The target is a UPF0033 domain-containing protein from Thermosynechococcus.

Target sequence: METLDLRGTPCPLNFVRTKLRLQQLPPQQPLEVWLDAGEPIEQVPDSLRMAGYEVLRIEPRQDYFALQVQRPA

Starting nanobody, numbered sequentially along the chain: EVQLVESGGGLVQPGGSLRLSCAASGRTISTYDMGWFRQAPGQEREFVALIASVGGLTDYSDSAKGRFTISRDNAKNTVYLQMNSLKPEDTGVYFCAANNDIPPPVSYWGQGTQVTVSS

Predicted starting complex, target first:
């Protein structure tokens, strides 16, 4: 699974980076994105859903969150 | 439908500069998130720079920070990448990309422009 580390990247840049990376991958190929707590994990998954991407899971880690997301079919 | 055409590539010596252009047609790009990517033979496309549709915010890869500048001219429907202090590692085909901000998620890509940094 491809990984994109966006810890330290503020909104909306983290959302834009995620979209651009997802469009390099085939549909339904998951991308794991690392996001800080706070605004990034509160907003990026919802923004991705609103843009039409599929959020598969959000997994808390010790000091960040791992978001799994993919392009729709 | 958005069509993107890159230009401005070429052969340049290490330490040199180039300015790439990405001319868009079909729709205005003011509401699109725009990016530059590059690809060396046999490798995946690598993120270089982005300029967000909202607020004009920019971000860069670690290799581009301090050397490259992305900018947008909405009146000309064009995005630029100013590349300074070029290195042989910057060699590749540079692609412009546009992402829509409404579903369904769609990406538009140009055909690319070759940049070669060699002495």
């Amino acid at each position: 699974m491809e990984t994109l580390d966006l810890r330290g990247t503020p909104c909306p840049l983290n959302f834009v980076r995620t979209k651009l990376r997802l469009q390099q991958l085939p549909p339904q190929q998951p991308l794991e994105v690392w996001l800080d707590a706070g605004e990034p994990i509160e907003q990026v998954p919802d923004s991705l859903r609103m843009a039409g991407y599929e959020v598969l899971r959000i997994e808390p880690r010790q000091d960040y969150f791992a978001l799994q997301v993919q392009r729709p079919a | 439908e958005v069509q993107l055409v890159e230009s401005g590539g070429g052969l340049v010596q290490p330490g040199g500069s180039l300015r790439l252009s990405c001319a868009a047609s079909g729709r205005t790009i003011s509401t699109y998130d725009m990016g530059w990517f590059r690809q060396a033979p046999g490798q995946e496309r690598e993120f270089v720079a982005l300029i967000a549709s909202v607020g004009g915010l920019t971000d860069y890869s670690d290799s581009a920070k301090g050397r490259f500048t992305i900018s947008r001219d909405n009146a000309k429907n064009t995005v630029y990448l100013q590349m300074n202090s070029l290195k042989p590692e910057d060699t590749g085909v540079y692609f412009c990309a546009a992402n829509n901000d409404i579903p369904p998620p769609v990406s538009y890509w140009g055909q690319g422009t070759q940049v070669t940094v060699s002495s």

All structures and binding outcomes here are computed predictions, and none has been measured in an experiment.

## Candidate 1

The starting nanobody is the first reference. Its D33 forms a salt bridge with target K19 and touches V16, its L50 rests against target V16, R17 and L20, and its D101 grazes target K19. Would D33S, L50F and D101T make the binder better?

Prediction: Probably not; it looks far worse. No reliable binding pose emerges. Losing the salt bridge and crowding position 50 are both plausible causes.

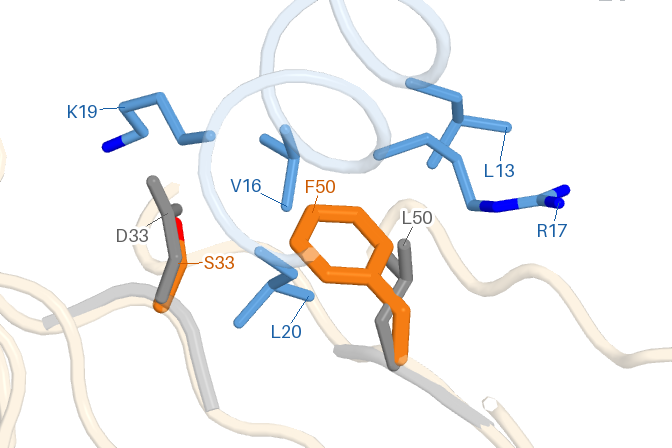
L50F and D33S overlaid on the reference pose near target V16, R17, K19 and L20, with old side chains gray, new ones orange and target residues blue. Dashes in these pictures mark polar contacts in a single prediction; the text follows the consensus of the predictions, so the two can differ.

## Candidate 2

In the binder's CDR3 loop, N99 brushes target K19, L20, Q23 and Y53, P104 has no steady partner, and P105 lies against target G52, Y53 and P72. Are N99F, P104S and P105G a gain or a loss for binding?

Prediction: Seemingly neither, so the reference stays. In a shifted pose, F99 meets target L20 and Q23, S104 grazes target R71 and A73, and G105 makes a backbone hydrogen bond to target R71. Binder D33 trades target V16 for L20, which binder F37 loses. The gains and losses may simply cancel.

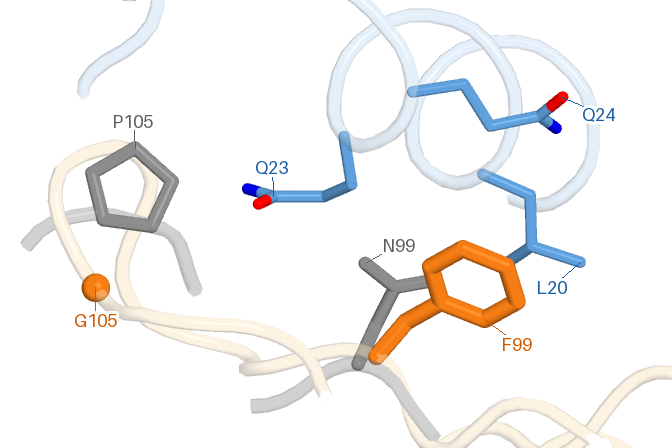
P105G and N99F near target L20, Q23 and Q24, with the reference overlaid on the new pose.

## Candidate 3

Binder I29, in CDR1, has no steady contact, N99 only skims the target, and S107, in CDR3, sits against target Q23. Is binding better after I29V, N99F and S107T, or not?

Prediction: No, it is worse, and the pose is uncertain. Threonine's extra methyl group may fit poorly beside target Q23, though F99 could also behave differently without its previous companions.

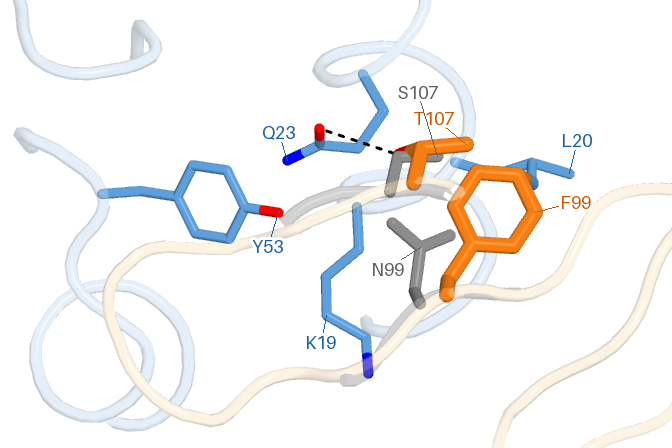
N99F and S107T beside target K19, L20, Q23 and Y53.

## Candidate 4

Along CDR3, I102 lightly touches target A51, P105 covers target G52, Y53 and P72, and S107 meets target Q23. Would I102T, P105F and S107Y improve the binder?

Prediction: Probably not; it looks worse. The binder cannot be placed with confidence. Aromatic rings may be too large for the spaces that proline and serine occupy.

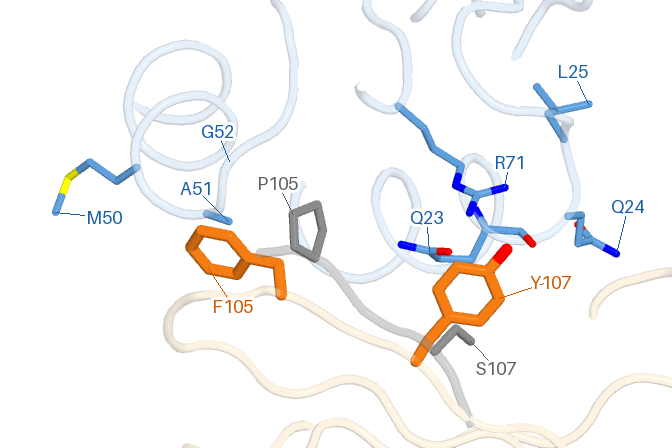
P105F and S107Y overlaid on the reference pose near target Q23, Q24, G52 and R71.

## Candidate 5

In CDR1, D33 pairs with target K19, which binder N99 also brushes, while binder P105 rests on the target loop around G52. Do D33L, N99Q and P105V amount to a gain or a loss?

Prediction: Seemingly a large loss, with no dependable pose. Leucine resembles aspartate in shape but cannot pair with lysine, and valine lacks proline's backbone constraint. Either change could contribute.

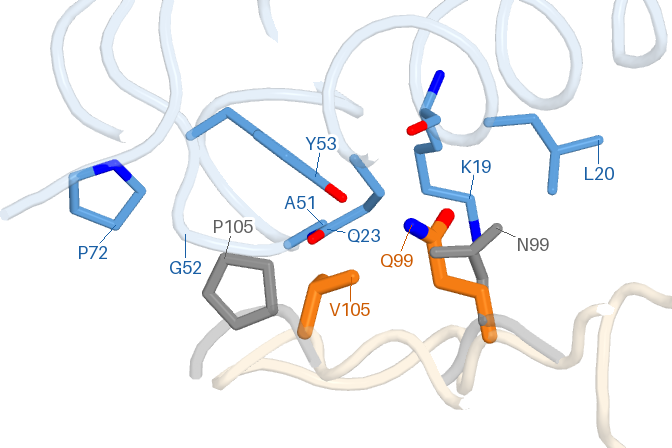
P105V and N99Q overlaid on the reference pose near target K19, Q23, G52 and Y53.

## Candidate 6

Binder D33 contacts target V16 and K19, T58 in CDR2 grazes target L13, and S107 leans on target Q23. Is binding better after D33E, T58N and S107A?

Prediction: No, it is far worse, and the new contacts are unresolved. Glutamate keeps the charge but adds length, so reach may matter at position 33. The loss of the hydroxyl at 107 is another possible cause.

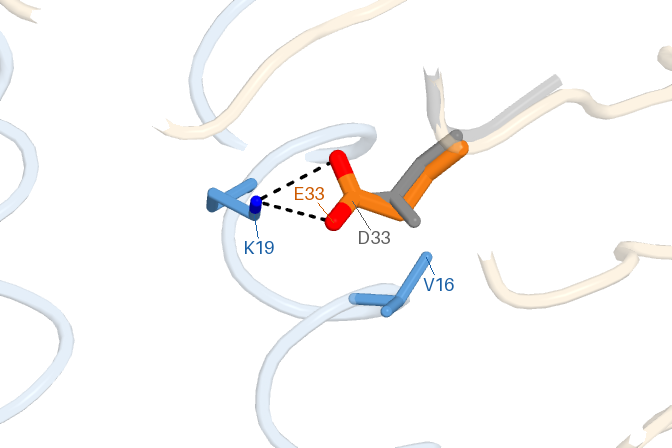
D33E beside target V16 and K19.

## Candidate 7

T31 in CDR1 has no steady partner, whereas binder P105 touches target G52, Y53 and P72, and binder S107 touches target Q23. Would T31S, P105G and S107V make a better binder?

Prediction: Probably not; it looks worse, and no clear pose forms. Glycine may loosen CDR3, but it is tolerated in candidate 2. That casts some suspicion on placing a branched, nonpolar valine beside the target's polar Q23.

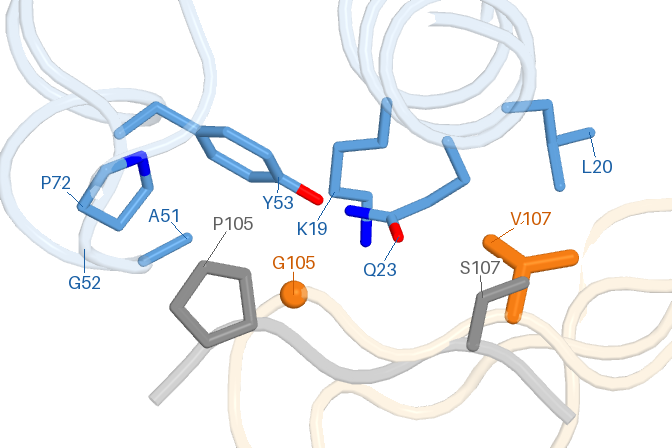
P105G and S107V near target Q23, G52, Y53 and P72.

## Candidate 8

In CDR3, N100 makes a backbone hydrogen bond to target K19, I102 just reaches target A51, and P104 holds no steady contact. Are N100R, I102P and P104R a gain or a loss?

Prediction: Seemingly a large loss. There is no trustworthy pose to inspect. Moving a proline may reshape the loop, and added positive charge near target K19 may be unfavorable.

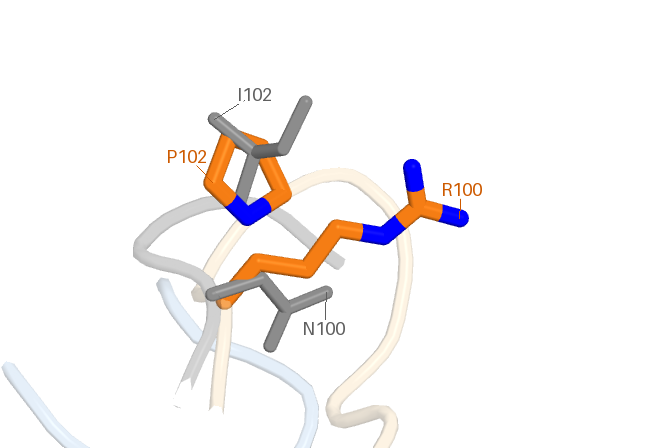
I102P and N100R, with no target residue near enough to be drawn.

## Candidate 9

In CDR2, L50 touches target V16, R17 and L20, while D59 meets target L13 and forms a salt bridge with R17. P103 in CDR3 lies on target A51 and G52. Is binding better after L50D, D59Q and P103D, or not?

Prediction: No, it is far worse, with no settled pose. These substitutions remove a charge pair and put carboxylates where nonpolar side chains sat. Burying such charges probably carries a high cost in lost hydration.

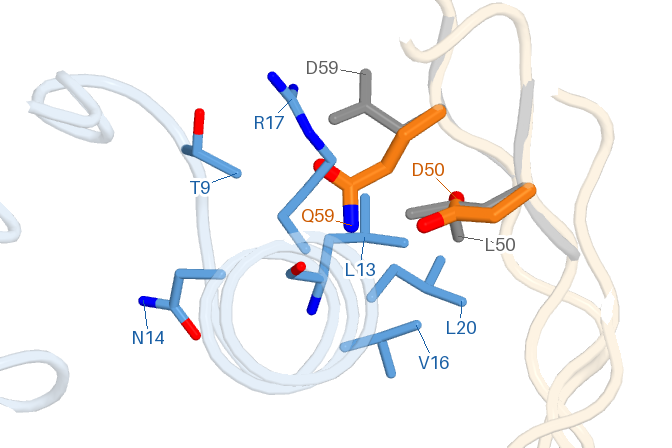
D59Q and L50D overlaid on the reference pose near target L13, V16, R17 and L20.

## Candidate 10

Binder D33 pairs with target K19, binder D101 skims that same lysine, and binder L50 covers target V16, R17 and L20. Would D33S, L50D and D101L improve the binder?

Prediction: Probably not; it looks far worse, and its placement is uncertain. As in candidate 1, the acids near target K19 disappear together with binder L50, so lost charge pairing cannot be separated from lost hydrophobic packing.

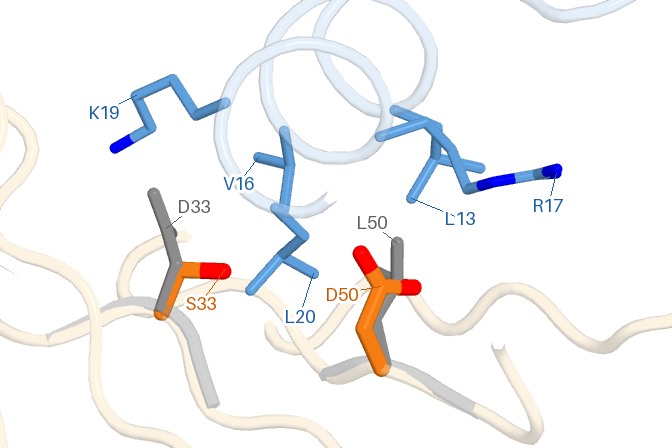
L50D and D33S overlaid on the reference pose near target V16, R17, K19 and L20.

## Candidate 11

Binder L50 sits on the target helix at V16, R17 and L20, T58 brushes target L13, and P103 meets target A51 and G52. Do L50F, T58V and P103D bring a gain or a loss?

Prediction: Seemingly a large loss, without a reliable pose. The acids that form salt bridges are untouched, which suggests that disturbed packing at 50 or 103 can be costly in itself.

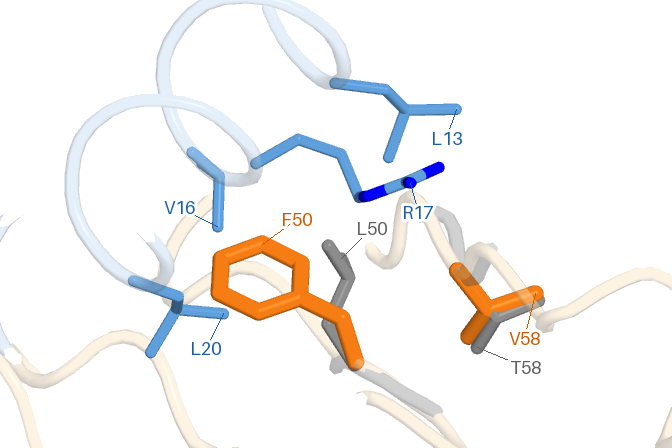
L50F and T58V overlaid on the reference pose near target L13, V16, R17 and L20.

## Candidate 12

Binder N99 and D101 both make glancing contact with target K19, and binder P103 rests on target A51 and G52. Is binding better after N99H, D101E and P103I?

Prediction: No, it is worse. All three side chains grow, which may crowd CDR3 against the target, but the pose is too uncertain to confirm this.

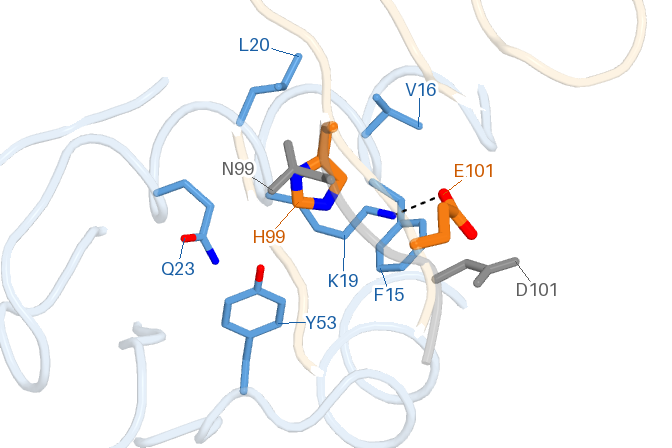
N99H and D101E near target K19, L20, Q23 and Y53.

## Candidate 13

L57 in CDR2 lies against target P12 and L13. Binder N99 only brushes target K19, L20, Q23 and Y53, and binder P104 has no steady partner. Would L57Q, N99V and P104R make the binder better?

Prediction: Probably, yes, and by a large margin. All three substitutions carry forward into the new reference. Q57 keeps the old contacts, R104 has no steady partner, and V99 now packs against target K19, L20 and Q23. Binder D101 gains a salt bridge with target K19 and takes over target A51 from binder P103, while binder S107 gains a hydrogen bond to target Q23.

Compact, nonpolar valine plausibly suits target L20 and the hydrocarbon stems of K19 and Q23, seating the loop more closely. Its effect is not isolated, however.

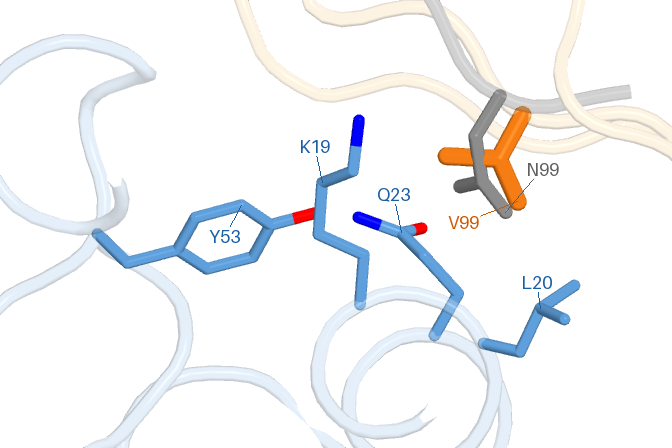
N99V beside target K19, L20, Q23 and Y53.

## Candidate 14

In the new reference, V99 nestles against target K19, L20 and Q23, P105 touches target G52 and Y53, and T31 has no steady contact. Are T31S, V99F and P105S a gain or a loss?

Prediction: Seemingly a large loss, with no convincing pose. Phenylalanine may be too bulky for valine's place, consistent with the shifted pose of candidate 2. Removing the proline could add to the cost.

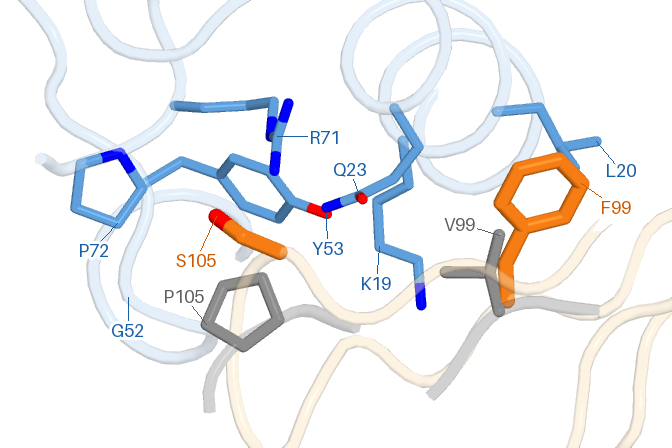
P105S and V99F overlaid on the reference pose near target K19, L20, Q23, G52 and Y53.

## Candidate 15

In the reference's CDR3, N100 and I102 now lack steady contacts, and V106 just grazes target Q23. Is binding better after N100A, I102F and V106E, or not?

Prediction: Better, yes, and this candidate becomes the reference with all three substitutions. A100 and F102 have no steady partners, and E106 still only grazes target Q23, but binder P105 gains a backbone hydrogen bond to that glutamine. The new side chains' contacts do not explain the gain; a subtle change in loop shape might.

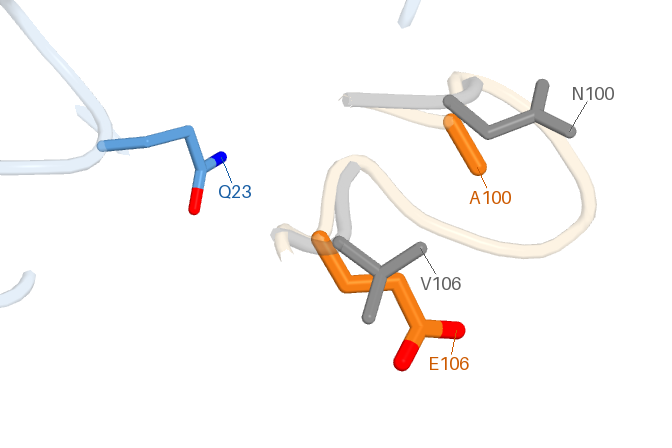
V106E and N100A, shown with target Q23.

## Candidate 16

Binder D59 pairs with target R17 and touches L13, binder D101 pairs with target K19 and touches A51, and binder E106 skims target Q23. Would D59E, D101T and E106R improve the binder?

Prediction: Probably not; it looks far worse, and the pose becomes unreliable. Threonine cannot keep the salt bridge to target K19, a longer acid may misalign with target R17, and arginine reverses the charge at 106. Any of these could be responsible.

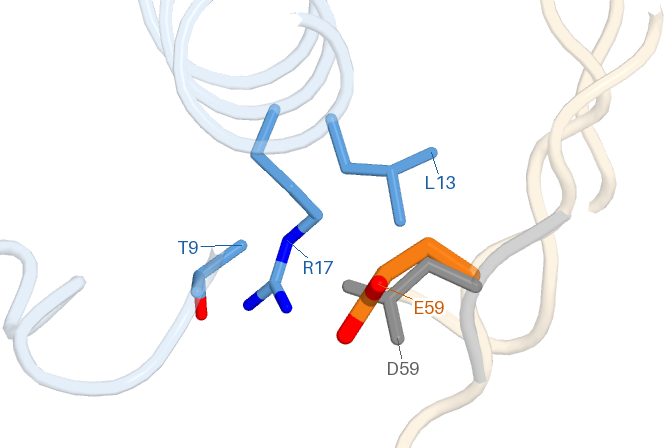
D59E overlaid on the reference pose near target T9, L13 and R17.

## Candidate 17

Binder Q57 lies against target P12 and L13. Binder P105 and S107 both hydrogen bond to target Q23, and the proline also covers target G52, Y53 and P72. Are Q57I, P105I and S107F a gain or a loss?

Prediction: Seemingly a large loss, with no well-defined pose. Phenylalanine removes serine's hydroxyl and, as in candidate 4, extra bulk at 105 and 107 probably disrupts the fit around target Q23.

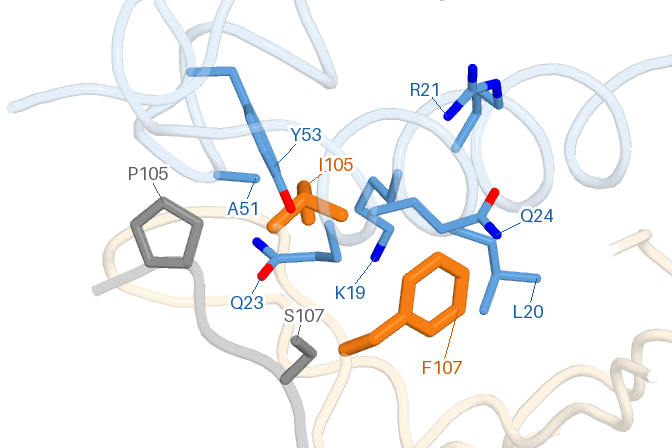
P105I and S107F overlaid on the reference pose near target L20, Q23, Q24 and Y53.

## What the predictions favor

Candidate 15 is the best design overall, with far better predicted binding than the start and a confidently modelled interface. It carries L57Q, N99V, N100A, I102F, P104R and V106E, and its R104 now hydrogen bonds to the backbone of target A73.

Final sequence: EVQLVESGGGLVQPGGSLRLSCAASGRTISTYDMGWFRQAPGQEREFVALIASVGGQTDYSDSAKGRFTISRDNAKNTVYLQMNSLKPEDTGVYFCAAVADFPRPESYWGQGTQVTVSS

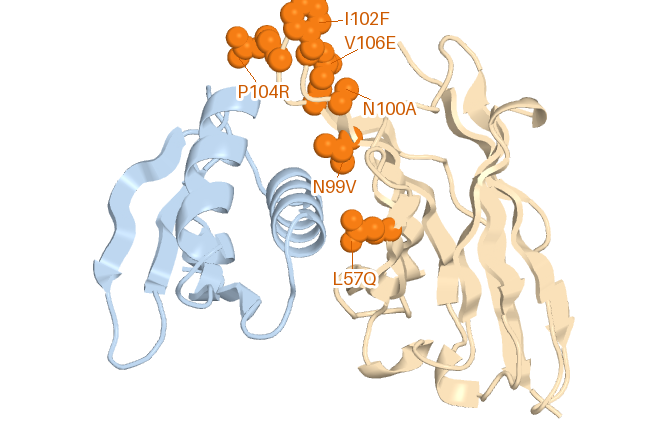
The whole final complex, with the target pale blue, the binder pale orange and side chains that differ from the start as orange spheres.

Because the substitutions come in groups, preferences at single positions remain inferences. Along the target helix, the predictions favor moderately sized nonpolar side chains: leucine at binder position 50 against target V16 and L20, and valine at 99 against target K19, L20 and Q23. Short acids flank this packing, with binder D33 and D101 pairing with target K19, and binder D59 with target R17. Glutamine or leucine at 57 can cover target P12 and L13.

Around target Q23 and the G52 loop, the predictions favor proline at binder position 105 and a small, hydrogen-bonding serine at 107. Framework residues F37, R45, F47 and W109 complete the interface, though no candidate varies them.

The changes to avoid, on these predictions, are removing or lengthening the paired aspartates, placing an aromatic ring or an acid at 50, replacing P103, and adding bulk at 99, 105 or 107.